Biochemist: The target is spermine/spermidine acetyltransferase from Vibrionaceae: MSLELRKINQHNFYEICQLKVAPHQRNLVDTNALSLAEANFMPCAWFKGVYLENVPIGFILINADPERLSLWRLMIDSSRQNKGYGREAIRLLKSELVKEFCVSELYTSVVPGPDSPIDFYISCGFQRTGEWVEGREIELSVSLVA

The starting antibody Fv, with heavy (HC) and light (LC) chains each numbered sequentially, is: VH: QVQLQESGPGLVKPSETLSLTCTVSGFSVSEYELHWVRQAPGKGLEWLGVINSDGNTNYNTPFTSRLTISVDTSKNQFSLKLSSVTAADTAVYYCARRDSLGLEHWGQGTLVTVSS VL: EIVLTQSPDFQSVTPKEKVTITCRASQSVGKDLHWYQQKPDQSPKLLIKHASTLLSGIPSRFSGSGSGTDFTLTINSLEAEDAATYYCQQKYGDLITFGQGTKLEIK

Predicted starting complex, target first:
């Protein structure tokens, strides 16, 4: 199995936008089209397509703030979920971030609840920081220097 | 209310295995970074190791061959085993939870004496 | 391994004095340096995280400063209850080290 992270450009953005999460996840994850539009207004947007052997299967958006990296979006297409690709994408992401940035941790946050991705992130090595984001999202972090 | 409490035998014979349990309340052991720290009488704090939320462990270098940290999510506990103990392992043992950047929540500590 | 060296090892102090404790790291830790207070027969208590952020409930007479390799804990007007041992601590990845400790006693 060979995943890779690719730049998104005028030649592949459309196929990235066709990727969809499962119906029960649509309230948890913005569409890729919305995320790419949002990236235009972020000072430090870092984003990639997730590819399996030249086929797009997912999308990642990072807020690369100079003081800390935050994972804002991670999705795997619904037809490709539950095959370990999300966990592998996180592993590749950590490897690329440690090469490109001089920070030791990657942060994210999740809304708690029955459909929350919190257990997925914990399984990828993220841990609660004991903080809350905007009073409603649980903050998590993972070490890049492991 | 976040609480941690160490428990286990206060006396261990040389060459045997020291075994301690940290029982926690107010949080899940599966979601936080959990640490063991010890302090020999009259001495400073010595970090022993960590168990991460994914079950991976990292141990302080002198202890890599003797130390095991594990978690029991069904009991909301994590534990320490230190094999082949000597008198040098006599210490107060603390469990702690890391919050943000520091060890913010500590147990009371339990004294373990290694003596014949 | 990152070694933290505190100074002084011991200091006998008079109430109301300003007390300064230093911690030097063997290599840069950025601001990933934390201070603990330990009173006799008690667990350590986190006072300051990230070099200078005072935890809730800690008296404002405590402050911390520094970055890189040189860090300072300051008690601006020492009170009798501040007699304790103080430790600095760093974390790089999952590896933690503590300084050797600084014991403060009241004259």
């Amino acid at each position: 199995m060979s995943l890779e992270l690719r730049k998104i450009n005028q030649h592949n953005f459309y196929e990235i936008c066709q990727l969809k999460v499962a119906p029960h996840q649509r309230n948890l994850v913005d569409t890729n089209a919305l995320s790419l539009a949002e990236a235009n207004f972020m000072p430090c947007a870092w984003f990639k397509g997730v590819y399996l052997e030249n086929v797009p299967i997912g999308f990642i958006l990072i807020n690369a703030d100079p003081e800390r990296l935050s994972l804002w979006r991670l999705m795997i297409d619904s037809s490709r979920q539950n095959k370990g690709y999300g966990r592998e994408a996180i592993r590749l992401l950590k490897s690329e971030l440690v090469k490109e940035f001089c920070v030791s941790e990657l942060y994210t946050s999740v809304v708690p609840g029955p459909d929350s991705p919190i257990d997925f992130y914990i399984s990828c090595g993220f841990q609660r920081t004991g903080e809350w984001v905007e009073g409603r999202e649980i903050e998590l972090s993972v070490s890049l220097v492991a | 209310q976040v609480q941690l409490q160490e428990s286990g035998p206060g006396l261990v014979k040389p060459s045997e295995t020291l075994s301690l349990t940290c029982t926690v309340s107010g949080f899940s052991v599966s979601e936080y970074e959990l640490h063991w720290v010890r302090q020999a009488p009259g001495k400073g704090l010595e970090w022993l190791g960590v168990i991460n939320s994914d079950g991976n462990t990292n141990y302080n270098t002198p202890f890599t061959s003797r130390l095991t940290i594990s978690v029991d999510t069904s009991k909301n506990q994590f534990s320490l085993k230190l094999s082949s103990v000597t008198a040098a392992d006599t210490a107060v043992y603390y469990c702690a939870r890391r919050d943000s950047l520091g060890l913010e929540h500590w147990g009371q500590g339990t004294l373990v004496t290694v003596s014949s | 391994e990152i070694v933290l060296t505190q100074s002084p090892d011991f200091q006998s102090v008079t109430p109301k004095e300003k007390v300064t404790i230093t911690c030097r790291a063997s290599q840069s830790v950025g601001k990933d340096l934390h201070w603990y207070q330990q009173k006799p027969d008690q667990s350590p208590k986190l006072l300051i995280k990230h070099a200078s952020t005072l935890l809730s409930g800690i008296p404002s007479r405590f402050s911390g400063s520094g970055s890189g390799t040189d860090f300072t804990l300051t008690i601006n007007s020492l009170e009798a209850e501040d007699a304790a041992t103080y430790y600095c601590q760093q974390k790089y990845g999952d590896l933690i080290t503590f300084g050797q400790g600084t014991k403060l006693e009241i004259k």

Structural biologist: All the structures and binding changes here are computed predictions, with no measurement to confirm them.

Biochemist: How does LC G93D compare with the starting sequence?

Structural biologist: It is predicted to underperform. The mutation puts an acidic side chain on a flexible CDR-L3 glycine, but neither version is placed reliably on the target, so contacts cannot explain the drop.

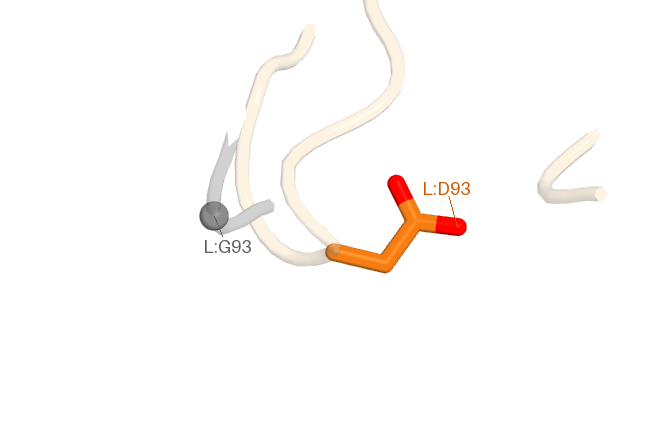
LC G93D, with the old binder overlaid on the new pose, the old side chain gray and the new orange; target residues, blue in other close-ups, are too distant to draw. Throughout, dashed lines are the polar contacts of just the one model drawn; the text follows the consensus of the predictions, so the two can differ.

Biochemist: Is HC R98H likely to make the antibody stickier?

Structural biologist: No, it is predicted to be less sticky. CDR-H3 trades a long, positive side chain for a shorter, mostly neutral ring. Again there is no dependable binding geometry to interpret, and the starting antibody remains the parent sequence.

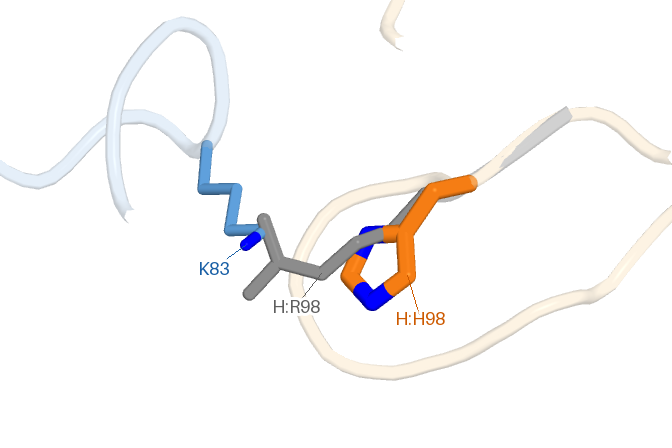
HC R98H and target K83, with the old binder overlaid on the new pose.

Biochemist: Is HC E33Q + LC Y92R a gain or a loss?

Structural biologist: A large predicted gain, and this design becomes the parent sequence. The antibody now settles into a defined position. In CDR-H1, HC Q33 lies against target Q127 and hydrogen-bonds to it through the antibody backbone, while LC R92 in CDR-L3 only grazes target V145. Removing a negative charge beside target Q127 may help, as may a more positive binder facing a site with acidic residues. The mutations come together, so neither can take the credit.

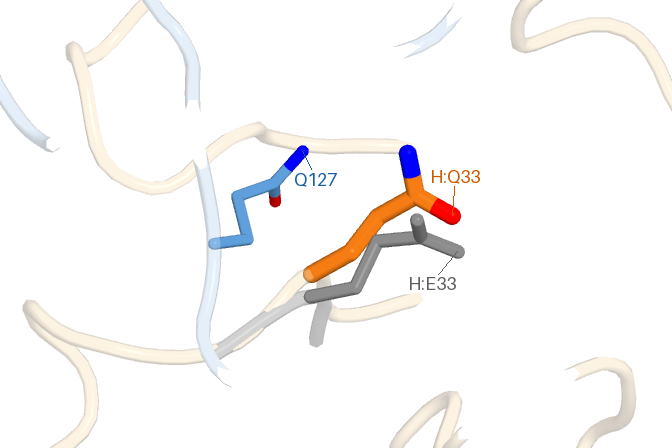
HC E33Q with target Q127.

Biochemist: Would HC N52D make a stronger or weaker candidate?

Structural biologist: Much weaker, by the prediction. HC N52 in CDR-H2 rests against target Q127 and hydrogen-bonds to it; with aspartate, the antibody has no reliable placement. Aspartate has nearly the same shape, but is charged and cannot donate a side-chain hydrogen bond, which may make it a poor partner here.

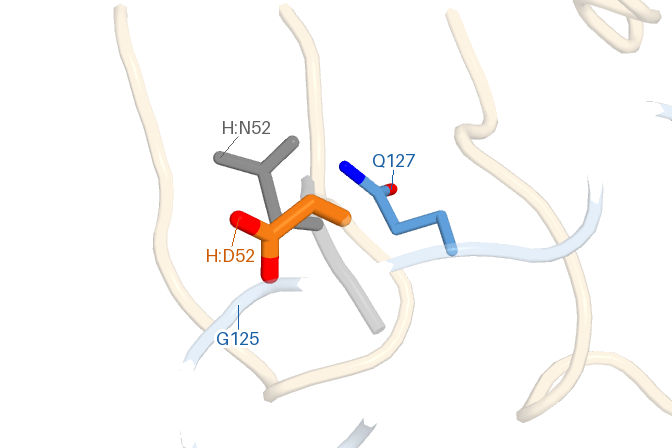
HC N52D overlaid on the parent's pose, with target G125 and Q127.

Biochemist: How does HC Q33N measure up against the parent sequence?

Structural biologist: It is expected roughly to match it, and is not carried forward. The shorter amide keeps the backbone hydrogen bond and packing with target Q127, and adds a side-chain hydrogen bond. HC R98 also gains hydrogen bonds to that glutamine, but HC N52 loses its hold on it. The gains and losses seem to cancel.

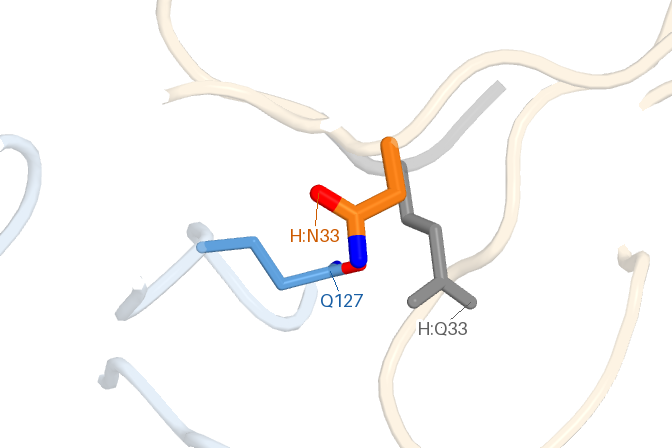
HC Q33N with target Q127.

Biochemist: Is HC Q33A likely to be stickier?

Structural biologist: Yes, it is predicted to be stickier, and becomes the parent sequence. Alanine gives up glutamine's packing against target Q127 but keeps the backbone hydrogen bond. A salt bridge between HC R98 and target E105 also disappears. Lost contacts do not explain a gain; my inference is that the backbone does the useful work here, and a small side chain accommodates target Q127 more easily.

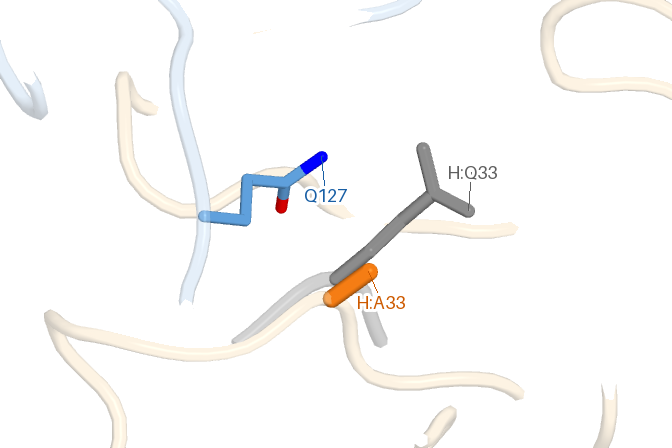
HC Q33A with target Q127.

Biochemist: With that alanine in place, is HC N52D a gain or a loss?

Structural biologist: Again a large predicted loss. The parent's asparagine still contacts and hydrogen-bonds to target Q127, and aspartate again leaves the complex uncertain. A smaller residue at HC 33 apparently does nothing to make the charge acceptable.

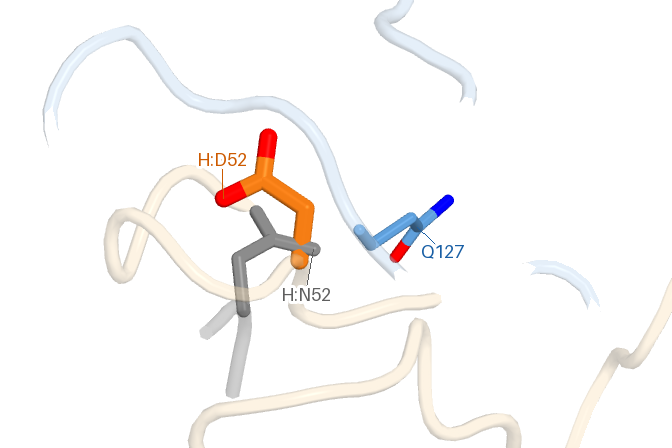
HC N52D with target Q127.

Biochemist: Would LC G93H be stronger or weaker?

Structural biologist: Far weaker in the model. The glycine lightly brushes target S143, V145 and A146, at the end of the chain. Histidine presses against target V145, while neighbouring LC D94 ends up near target E105, bringing like charges together. That repulsion may outweigh the added packing. Since aspartate also fares poorly here, the loop may need glycine's small size or flexibility.

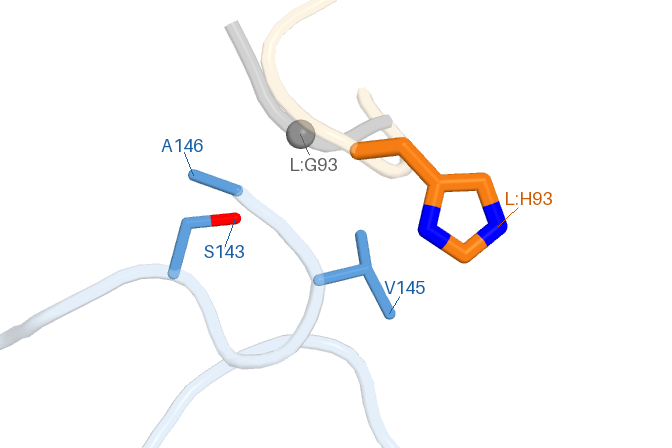
LC G93H with target S143, V145 and A146.

Biochemist: How does HC Y32F compare with the parent sequence?

Structural biologist: Its predicted binding is about the same, so tyrosine stays. This CDR-H1 ring lies against target R128 and G130 in both versions. Phenylalanine lacks the hydroxyl and loses the hydrogen bond to target R128, which suggests that the ring's packing matters more than that bond.

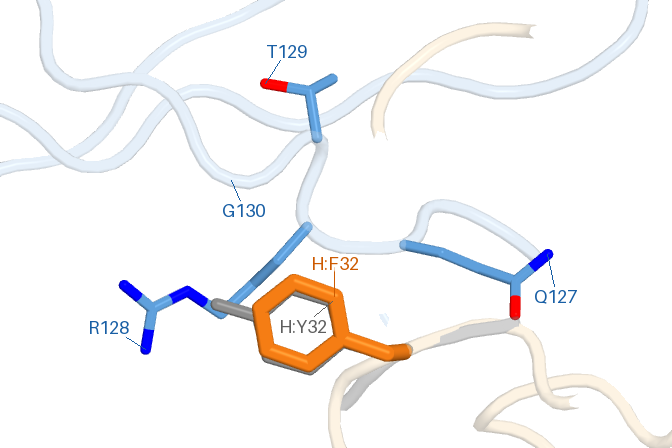
HC Y32F with target Q127, R128, T129 and G130.

Biochemist: Is HC S100D likely to make it stickier?

Structural biologist: No, it is expected to be far less sticky. HC S100 in CDR-H3 pairs backbone to backbone with target T129, and the aspartate design has no trustworthy placement. Aspartate could in principle make the same bond, so the trouble probably lies in its larger, negative side chain, at a site that includes target E131.

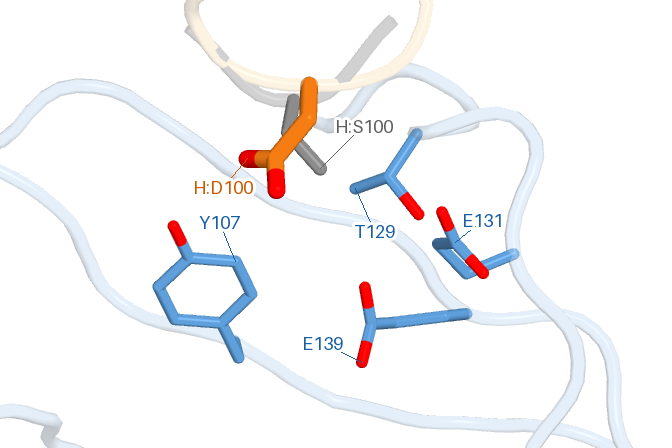
HC S100D overlaid on the parent's pose, with target Y107, T129, E131 and E139.

Biochemist: Do you see HC S53H as a gain or a loss?

Structural biologist: A large computed loss. This CDR-H2 serine hydrogen-bonds to the backbone of target F126, and both touches target Q127 and bonds to it through its own backbone. With histidine, no convincing complex emerges. A small hydroxyl can reach the target's main chain where a ring probably cannot fit.

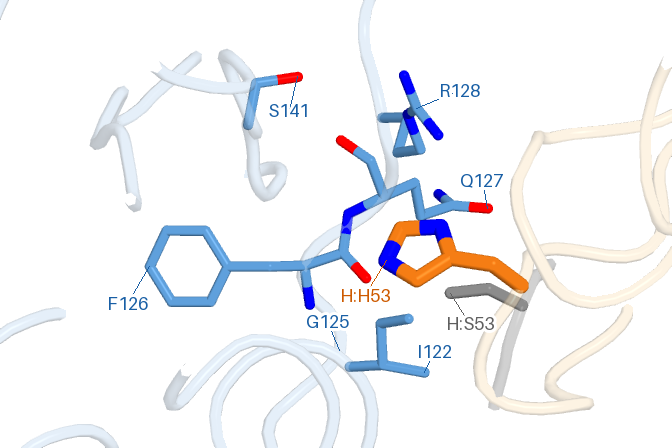
HC S53H overlaid on the parent's pose, with target residues including G125, F126, Q127 and R128.

Biochemist: Would HC E104A be a stronger or weaker candidate?

Structural biologist: Stronger, the prediction says, and it becomes the parent sequence. Neither glutamate nor alanine at this CDR-H3 position makes a steady contact with the target, so there is no direct explanation. Removing the charge might ease longer-range repulsion from target E105 and E131, or change how the loop sits.

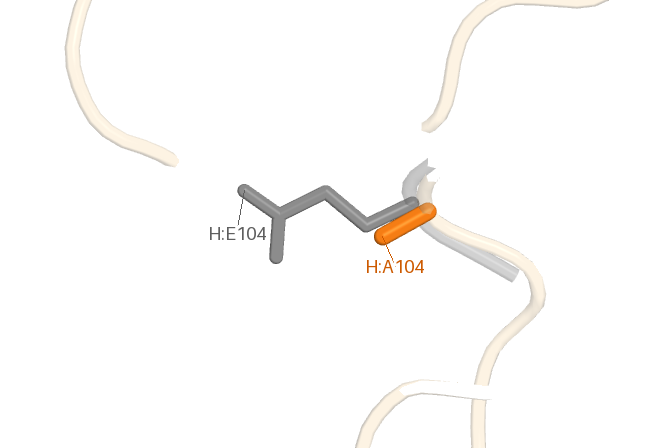
HC E104A, with no target residue near enough to draw.

Biochemist: How does HC D54V + LC G93Y perform against that parent?

Structural biologist: It is predicted to underperform badly. In the parent sequence, HC D54 in CDR-H2 skims target I122 and G125, and LC G93 skims the target's last few residues. With both replaced, the antibody's position is uncertain. A bulky tyrosine would fit the pattern of trouble at LC 93, but the hydrophobic valine could also contribute.

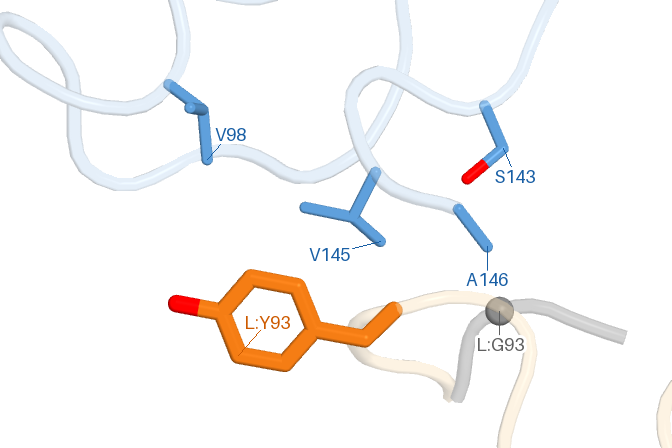
LC G93Y with target V98, S143, V145 and A146.

Biochemist: Is HC D99L likely to be stickier?

Structural biologist: No, much less sticky as modelled. Leucine sits against target T129, as the aspartate does, and HC D54 gains packing with target G125. However, HC Y32 loses contact with target G130, and HC S100 loses a hydrogen bond that it makes to target Y107 in this parent. The aspartate may help hold CDR-H3 in a shape that supports those contacts.

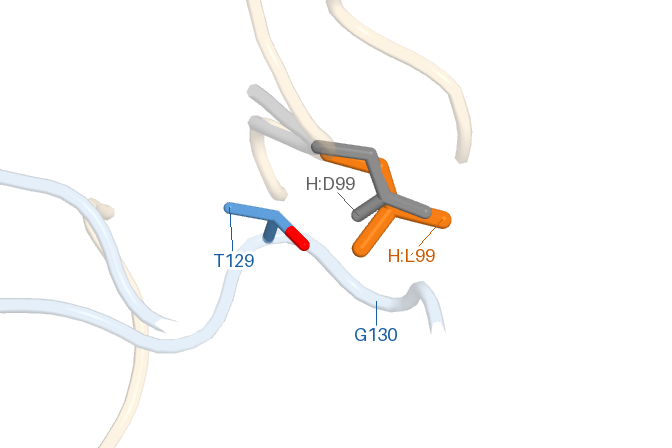
HC D99L with target T129 and G130.

Biochemist: Is HC N52T + HC R97L a gain or a loss?

Structural biologist: A large predicted loss, with no well-defined complex. Threonine replaces the amide that bonds to target Q127 with a shorter, branched side chain. Leucine removes a positive charge from CDR-H3, where HC R97 only just reaches target G130. The aspartate designs make HC 52 a suspect, but this pair does not separate the effects.

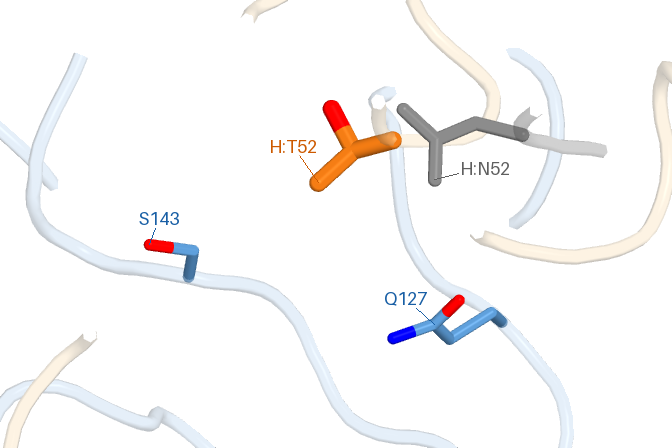
HC N52T with target Q127 and S143.

Biochemist: Would HC A33Q, restoring the glutamine, be stronger or weaker?

Structural biologist: Much weaker, according to the prediction. The backbone hydrogen bond to target Q127 persists, and both the packing against it and the salt bridge from HC R98 to target E105 return. Meanwhile, HC S100 loses its bond to target Y107. Glutamine may push CDR-H3 into a less favorable arrangement. Alanine comes out ahead of it both with and without HC E104A.

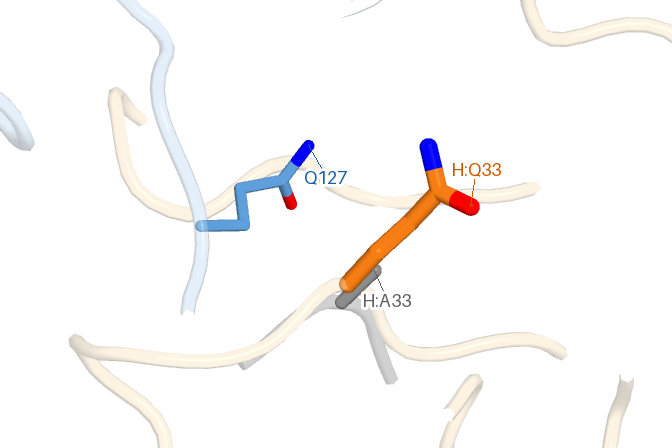
HC A33Q with target Q127.

Biochemist: How does HC R98S + LC K91Y compare with the parent sequence?

Structural biologist: It is expected to fall far short, and cannot be placed with confidence. In the parent, HC R98 makes only glancing contact with target Q127 and R128, while LC K91 in CDR-L3 forms a salt bridge with target E105. Tyrosine cannot replace that charge pairing, a plausible cause. Yet HC R98H is also unfavorable in the starting antibody, so either mutation could matter.

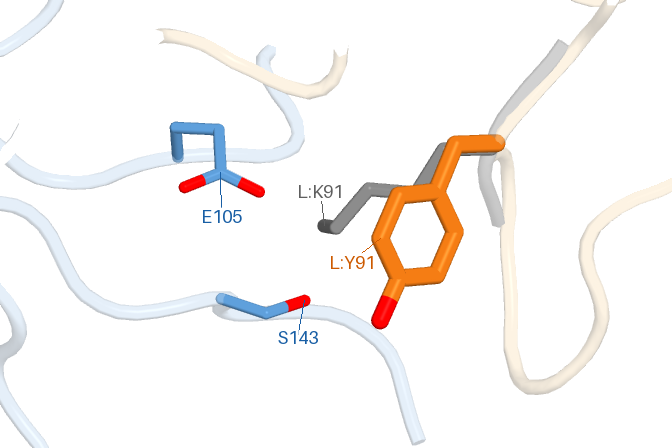
LC K91Y overlaid on the parent's pose, with target E105 and S143.

Biochemist: Which design comes out best overall?

Structural biologist: The one carrying HC E33A + HC E104A + LC Y92R relative to the start. It is predicted to bind far better than the starting antibody, with a confidently modelled interface. Its sequence is: VH: QVQLQESGPGLVKPSETLSLTCTVSGFSVSEYALHWVRQAPGKGLEWLGVINSDGNTNYNTPFTSRLTISVDTSKNQFSLKLSSVTAADTAVYYCARRDSLGLAHWGQGTLVTVSS VL: EIVLTQSPDFQSVTPKEKVTITCRASQSVGKDLHWYQQKPDQSPKLLIKHASTLLSGIPSRFSGSGSGTDFTLTINSLEAEDAATYYCQQKRGDLITFGQGTKLEIK

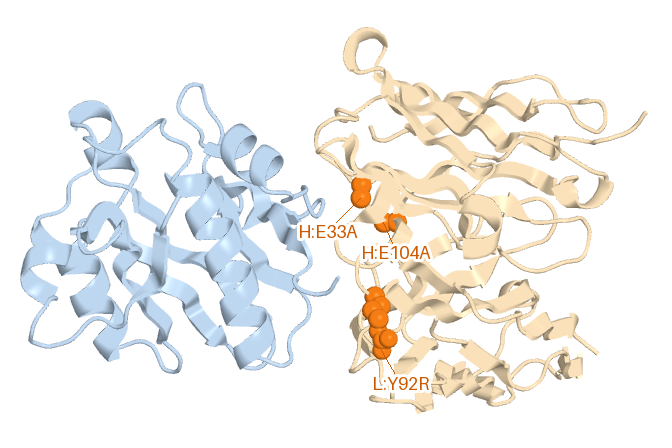
The whole final complex, with the target pale blue, the binder pale orange and side chains that differ from the start as orange spheres.

Biochemist: What does this target want from a binder?

Structural biologist: The predictions favor a close fit along the target loop from F126 to G130, held largely by hydrogen bonds involving backbone. Around target Q127, they favor a small alanine at HC 33, a neutral amide at HC 52 and a small hydroxyl at HC 53. Target R128 takes a salt bridge and a backbone bond from HC E31, though no design varies that residue, and an aromatic ring at HC 32, whose hydroxyl seems optional. HC D99 and HC S100 hold target T129, with the serine also reaching target Y107.

On the neighbouring strands, positive side chains meet the target's acids: LC K91 pairs with target E105, which HC L101 also rests against, and framework LC K49 pairs with target E131. None of these is varied alone. Away from direct contact, alanine is preferred to glutamate at HC 104.

The predictions argue against new negative charge at HC 52 or HC 100, bulk at HC 53, leucine at HC 99, and replacing the glycine at LC 93. They also caution against adding contacts for their own sake, since extra packing or an extra salt bridge can accompany weaker predicted binding.